Substitutions in a nanobody against DinB

The starting design was a nanobody (VHH) modelled against a helical surface of damage-inducible protein DinB from Bacillaceae.

Target sequence: MYIKNVIHQLSLCVESVFEMMEMINEEDLHFRPIDDKKSIGELVQHVCELIGADLEIMRGTSQEMMANYYTKVKCSTLDEMKSLLQKNVHDLNEIFFNMKDEELFEKTTSYWGLQYSRFEWLLEILVHFTHHRAQLHMQLVQKKGNINIQLF

Starting nanobody: EVQVVESGGGLVQPGGSLRLSCAASGFKRTFMLYDIGWYRQAPGNQHERVAIISNVGDTEYPDSVKGRFTISRDNAKNTGYLQMNSLKSEDTAVYYCATKYALFPESDNEYWGQGTQVTVSS

Predicted complex (target, then binder):
């Protein structure tokens, strides 16, 4: 079943992010190697929220209501970020794991006009998460040197 | 080899307390990625879930033990705990710890211990 394969790959990416987060201390969250770019903490927040954000966008959430979403899910601690990531993975699984083909291939429209089927939104979420995982991995290596985490 | 081992059972008088431990070893994945549940079975009954703590610390209890039992976890020690207070004779059962991978619904990564006996008797 092709949905399960995509979700399985996403779960492996998420697992590696949890492992990276175990290597991050609260002090590390403020590390900003480049002005005008995200600190480790801001990047971790973004990685942890993006699954939920893309699910909202897939459902047709307006730009105004997306601003409310980002305020609602803003975390103050690493533990809150871990909880957010787990909640978002749980919600994605609840939505997609048993979704029928009829619903899966219906198109939805983002607030800026992009149309994807729900299946393509699921693929976009995997690609989007993996992209930002790579950014987080590189910042963590930059801060802590080589780390022993299996990415693939 | 993955192992889940319960300890801390025993004989206690009504109104007493026990603390159960659930020691896990051999996990390929970090222990924090697993939900931990405590279950009990008395003779002639089906398994009853008495506590669950999610991989991120959220807890749930049935009404039969709410306010008396507290589940917790120490991920650094790969260990879960069940604090049982105000014990009643009805709490007499074999108590089992189970762990389940939290990130993928059809995972085969559910592991059970062999159980520890709790007996509440005068």
């Amino acid at each position: 079943m092709y949905i399960k394969n995509v979700i399985h790959q996403l779960s492996l990416c998420v697992e590696s992010v949890f492992e990276m987060m175990e290597m991050i201390n609260e002090e590390d969250l403020h590390f900003r190697p480049i002005d005008d770019k995200k600190s480790i903490g801001e990047l971790v927040q973004h990685v942890c929220e993006l699954i939920g954000a893309d699910l909202e966008i897939m459902r047709g959430t307006s730009q105004e209501m997306m601003a409310n979403y980002y305020t609602k899910v803003k975390c103050s601690t690493l533990d809150e970020m871990k909880s957010l990531l787990q909640k978002n993975v749980h919600d994605l699984n609840e939505i997609f794991f048993n979704m029928k083909d009829e619903e899966l291939f219906e198109k939805t429209t983002s607030y800026w006009g992009l149309q994807y089927s729900r299946f393509e939104w699921l693929l976009e979420i995997l690609v989007h998460f993996t992209h930002h995982r790579a950014q987080l991995h590189m910042q963590l290596v930059q801060k802590k040197g080589n780390i022993n985490i299996q990415l693939f | 080899e993955v192992q889940v081992v319960e300890s801390g059972g025993g004989l206690v008088q009504p109104g007493g307390s026990l603390r159960l431990s659930c020691a896990a070893s051999g996990f390929k994945r970090t222990f924090m990625l697993y939900d931990i549940g405590w279950y009990r079975q008395a003779p002639g009954n089906q398994h009853e879930r008495v506590a669950i703590i999610s991989n991120v610390g959220d807890t749930e209890y049935p009404d039969s033990v709410k306010g008396r039992f507290t589940i917790s976890r120490d991920n650094a020690k790969n260990t879960g705990y069940l604090q049982m207070n105000s014990l009643k004779s009805e709490d007499t059962a074999v108590y089992y710890c189970a762990t389940k991978y939290a990130l993928f619904p059809e995972s085969d990564n559910e592991y059970w211990g062999q159980g520890t006996q709790v007996t509440v008797s005068s």

All structures and binding effects here were computed, and experiments would be needed to confirm them. Residues are numbered sequentially along each chain, without an antibody numbering scheme.

All three binding loops met the target. In CDR1, R29 formed a salt bridge with target E15, while M32 and L33 lay against target F18. In CDR2, N55 and V56 sat by target Q86. CDR3 ran from Y101, hydrogen-bonded to target E15, through the nonpolar L103, F104 and P105, to E106, paired with target K4. This design was the first baseline, meaning the best so far, on which each step was built and against which it was judged.

The first step substituted F to E at position 104, and predicted affinity decreased. The phenylalanine had rested against target I7, H8 and F97, whereas the glutamate variant could not be placed with confidence. A charged carboxylate was probably a poor replacement for a ring on this largely nonpolar patch.

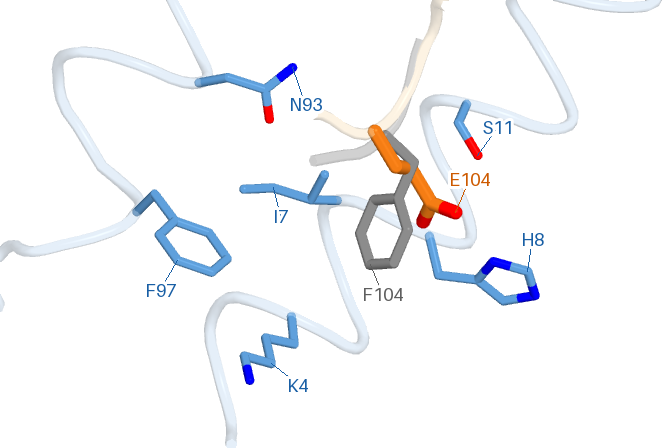
F to E at position 104 near target I7, H8 and F97, with the old side chain gray, the new one orange and target residues blue. Each close-up shows one of several predicted models, with close polar atoms joined by dashes; only those that persist from model to model count as bonds in the text.

With P to V at position 105, the design ranked far lower. Proline had nestled against target N93 and F97, and no reliable arrangement emerged for valine. Both are small and nonpolar, but proline's ring also restricts the backbone, so the loop may have lost a shape it needed.

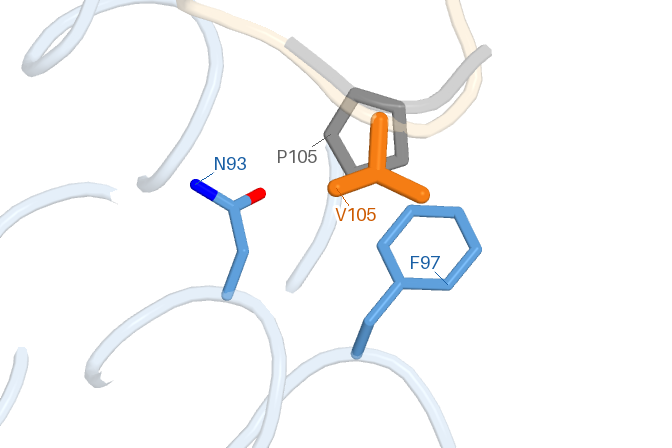
P to V at position 105, with target N93 and F97.

The next step combined Y to N at position 101 with E to D at position 106, and the variant was predicted to bind much more weakly. Y101 had hydrogen-bonded to target E15, while E106 had bridged to target K4 and touched F97. The shorter replacements might have fallen short of those partners, but the variant's placement was uncertain and the cost could not be assigned to either alone.

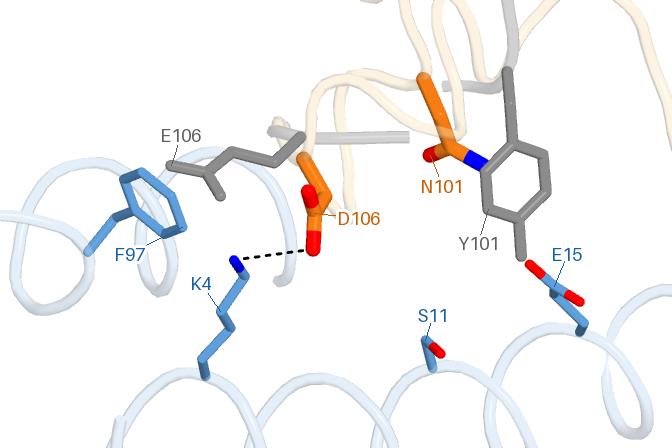
Y to N at position 101 and E to D at position 106, with target K4, S11, E15 and F97.

Substituting R to K at position 29 left predicted affinity about the same. Lysine kept the salt bridge from CDR1 to target E15 and also lay against that residue, suggesting that either positive side chain could serve. The baseline retained arginine.

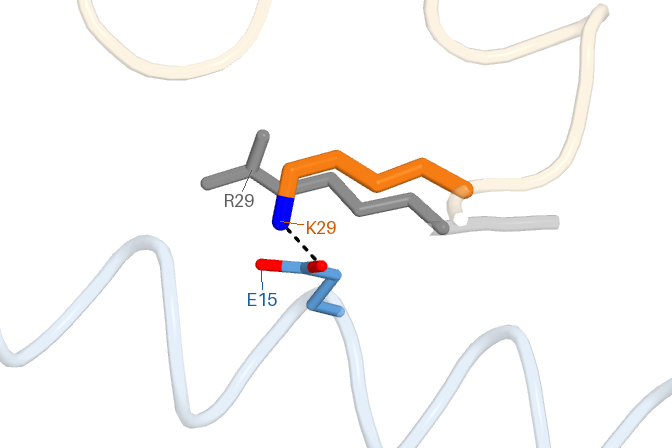
R to K at position 29, with target E15.

L to W at position 103 was predicted to diminish binding sharply. Leucine had fitted against target V14, E15 and F18, with a backbone hydrogen bond to target N93. The variant gave no dependable model of the complex. Tryptophan, though also hydrophobic, was plausibly too bulky for a spot where the loop came so close to the target.

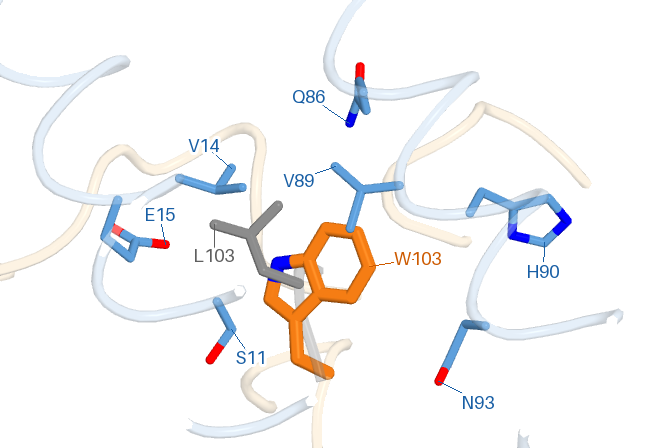
L to W at position 103, among target residues including V14, E15, V89 and N93.

Pairing M to A at position 32 with Y to N at position 101 greatly decreased predicted affinity. Methionine had reached target F18 and E22, and tyrosine had bonded to target E15. Trimming both may have removed support from CDR1 and CDR3 at once, although the new contacts were unresolved. Asparagine at 101 had now appeared in two poorly ranked variants, each time with another substitution.

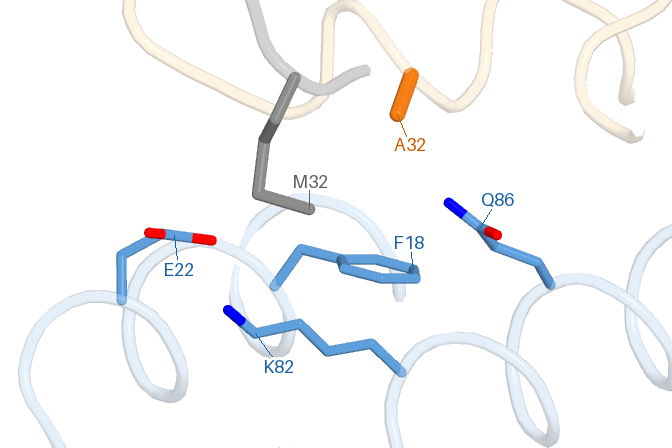
M to A at position 32, with target F18, E22, K82 and Q86.

Y to I at position 101 together with L to F at position 103 ranked far lower. Isoleucine lacked the hydroxyl for bonding to target E15, and phenylalanine brought a rigid ring to leucine's site by target V14, E15 and F18. Either could have been responsible, and no trustworthy structure was available to distinguish them.

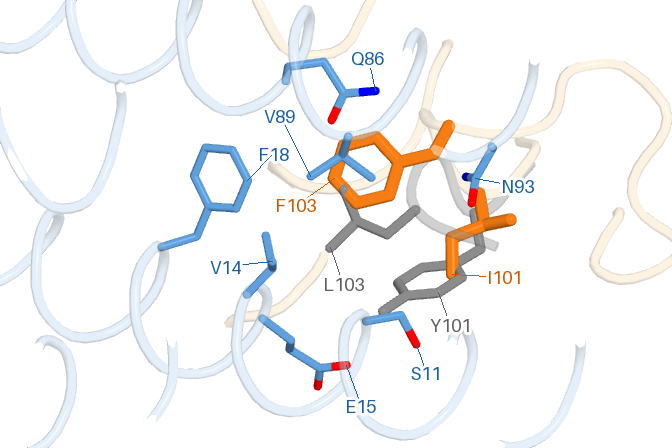
Y to I at position 101 and L to F at position 103, overlaid on the baseline's pose near target V14, E15, F18 and N93.

After P to N at position 105, the nanobody was predicted to bind far more weakly. What replaced proline's contacts with target N93 and F97 could not be modelled reliably. A polar and a nonpolar replacement had now both fared badly, which pointed to proline's ring and backbone constraint as the likely requirement.

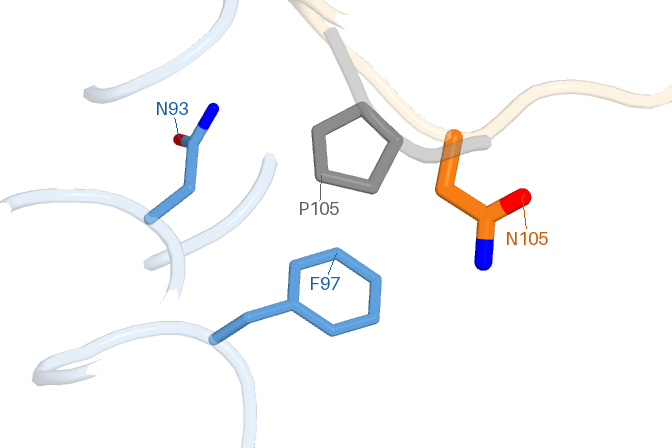
P to N at position 105, with target N93 and F97.

N to Q at position 55 ranked about level with the baseline. In CDR2, asparagine had touched target Q86 and hydrogen-bonded to it. The longer glutamine stayed against Q86, now with a backbone hydrogen bond, while binder F104 lost contact with target F97. Either amide seemed acceptable here, and the baseline kept asparagine.

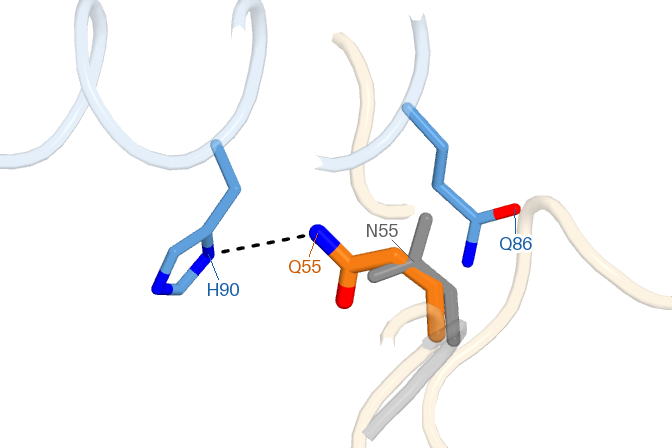
N to Q at position 55, with the old binder overlaid on the new pose beside target Q86 and H90.

With E to I at position 106, predicted affinity decreased. Glutamate had both touched target F97 and paired with target K4. Isoleucine might have managed the nonpolar contact but could not form the salt bridge, a reasonable explanation even though the variant's position on the target was unclear.

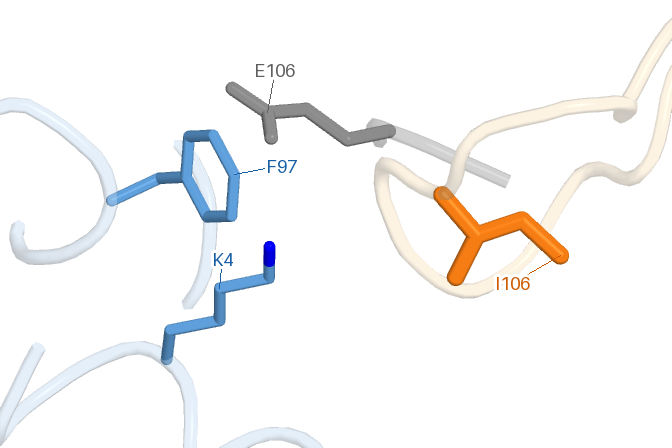
E to I at position 106, with target K4 and F97.

T to I at position 30 was predicted to boost binding. In CDR1, threonine had only grazed target E19, whereas isoleucine settled against it. Glutamate has a hydrocarbon stem beneath its charged tip, which a larger nonpolar side chain probably covered better. This variant became the baseline.

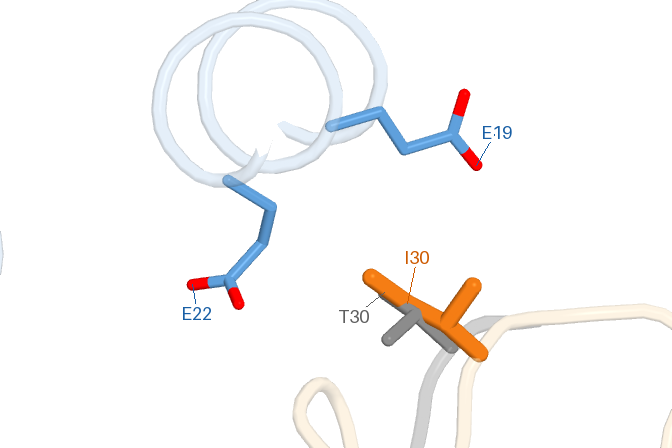
T to I at position 30, with target E19 and E22.

On that baseline, P to V at position 105 ranked far lower. Proline had still been lying against target N93 and F97, and the valine variant again lacked a credible placement. The added CDR1 contact apparently could not compensate for disturbing CDR3.

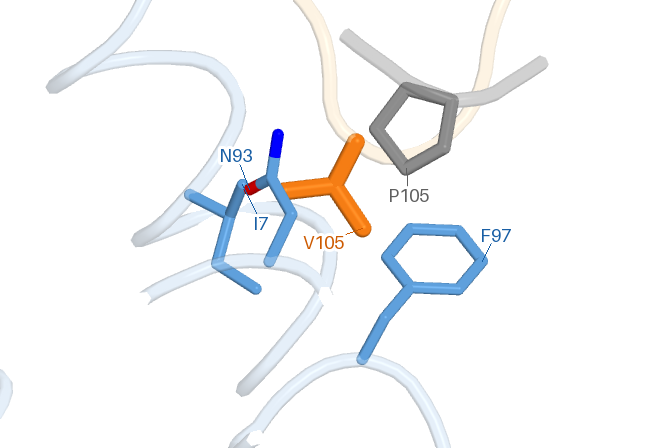
P to V at position 105, overlaid on the baseline's pose with target I7, N93 and F97.

M to R at position 32 increased predicted affinity. Methionine had leaned on target F18. Arginine instead formed a salt bridge with target D79, lay along K82 and Q86, and hydrogen-bonded to S83 and Q86, with a backbone bond to Q86 as well. These polar contacts seemed to outweigh the nearby positive charge of target K82.

The surrounding interface shifted too. Binder I30 gained contact with target F18, binder L33 traded target E15 for Q86, and binder N55 added a backbone hydrogen bond to target Q86. Meanwhile, binder V56 lost target S83 and binder L103 lost target F18. Arginine joined I30 in the baseline.

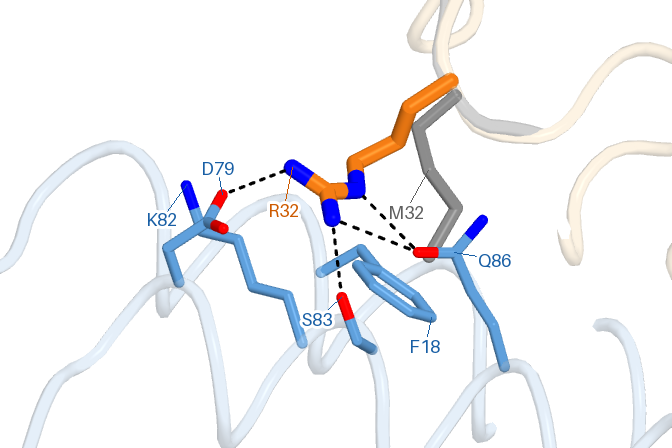
M to R at position 32, with the old binder overlaid on the new pose beside target F18, D79, K82, S83 and Q86.

Combining R to Y at position 29 with P to V at position 105 was predicted to diminish binding greatly. Tyrosine lacked the charge for arginine's salt bridge to target E15, and valine replaced the proline beside target N93 and F97. The new contacts could not be determined. Valine alone had already been very costly twice, so it may have sufficed, leaving tyrosine's share unknown.

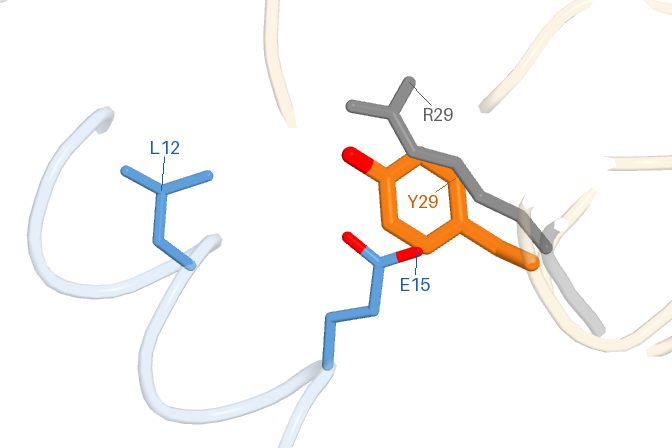
R to Y at position 29, overlaid on the baseline's pose with target L12 and E15.

With V to I at position 56 and N to D at position 109, the nanobody was predicted to bind more tightly. Isoleucine lay against target Q86 and H90, just as valine had, and neither residue at 109 in CDR3 made lasting contact with the target. A snugger fit at 56 or an indirect effect of the new charge was possible, but the contacts did not explain the gain, and neither substitution was tried alone. Both entered the baseline.

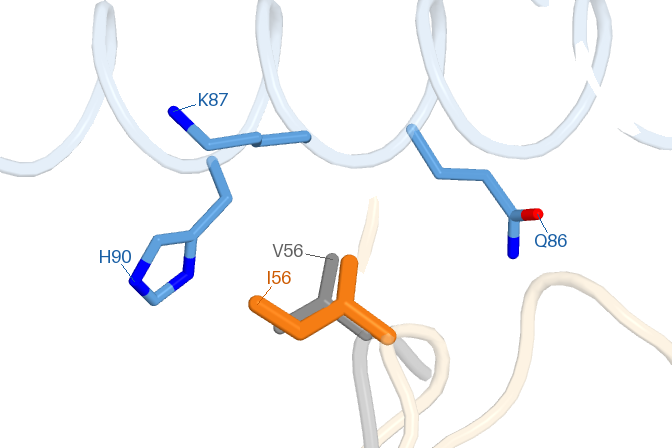
V to I at position 56, with target Q86, K87 and H90.

That variant, carrying I30, R32, I56 and D109, was the best overall. It ranked far higher than the start, and its interface was predicted with confidence.

Final nanobody: EVQVVESGGGLVQPGGSLRLSCAASGFKRIFRLYDIGWYRQAPGNQHERVAIISNIGDTEYPDSVKGRFTISRDNAKNTGYLQMNSLKSEDTAVYYCATKYALFPESDDEYWGQGTQVTVSS

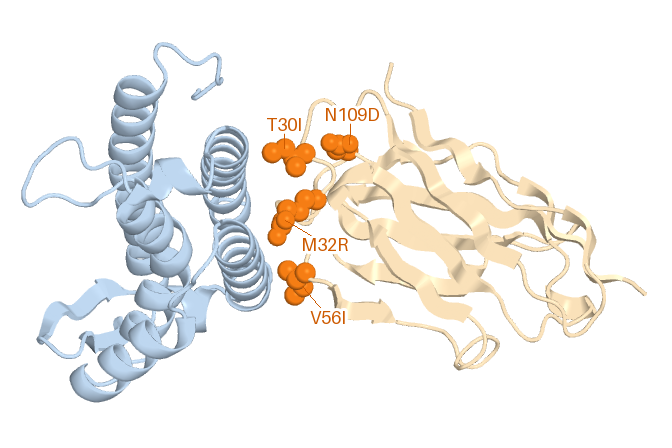
The whole final complex, with the target pale blue, the binder pale orange and the side chains that differ from the start as orange spheres.

Against this target, the predictions favored preserving the binder's CDR3 core: leucine at 103 against target V14 and E15, phenylalanine at 104 against target I7 and H8, proline at 105 against target N93 and F97, and glutamate at 106 to pair with target K4. Tyrosine at 101, bonded to target E15, also seemed worth keeping, though it was never changed alone. In CDR1, they favored a positive side chain at 29 for target E15, nonpolar isoleucine at 30 over target F18 and E19, and arginine at 32 reaching target D79, S83 and Q86. In CDR2, either amide served at 55 beside target Q86, with a branched nonpolar residue at 56. The predictions argued most strongly against replacing P105 or putting bulky tryptophan at 103, and also against a negative charge at 104 or losing the one at 106.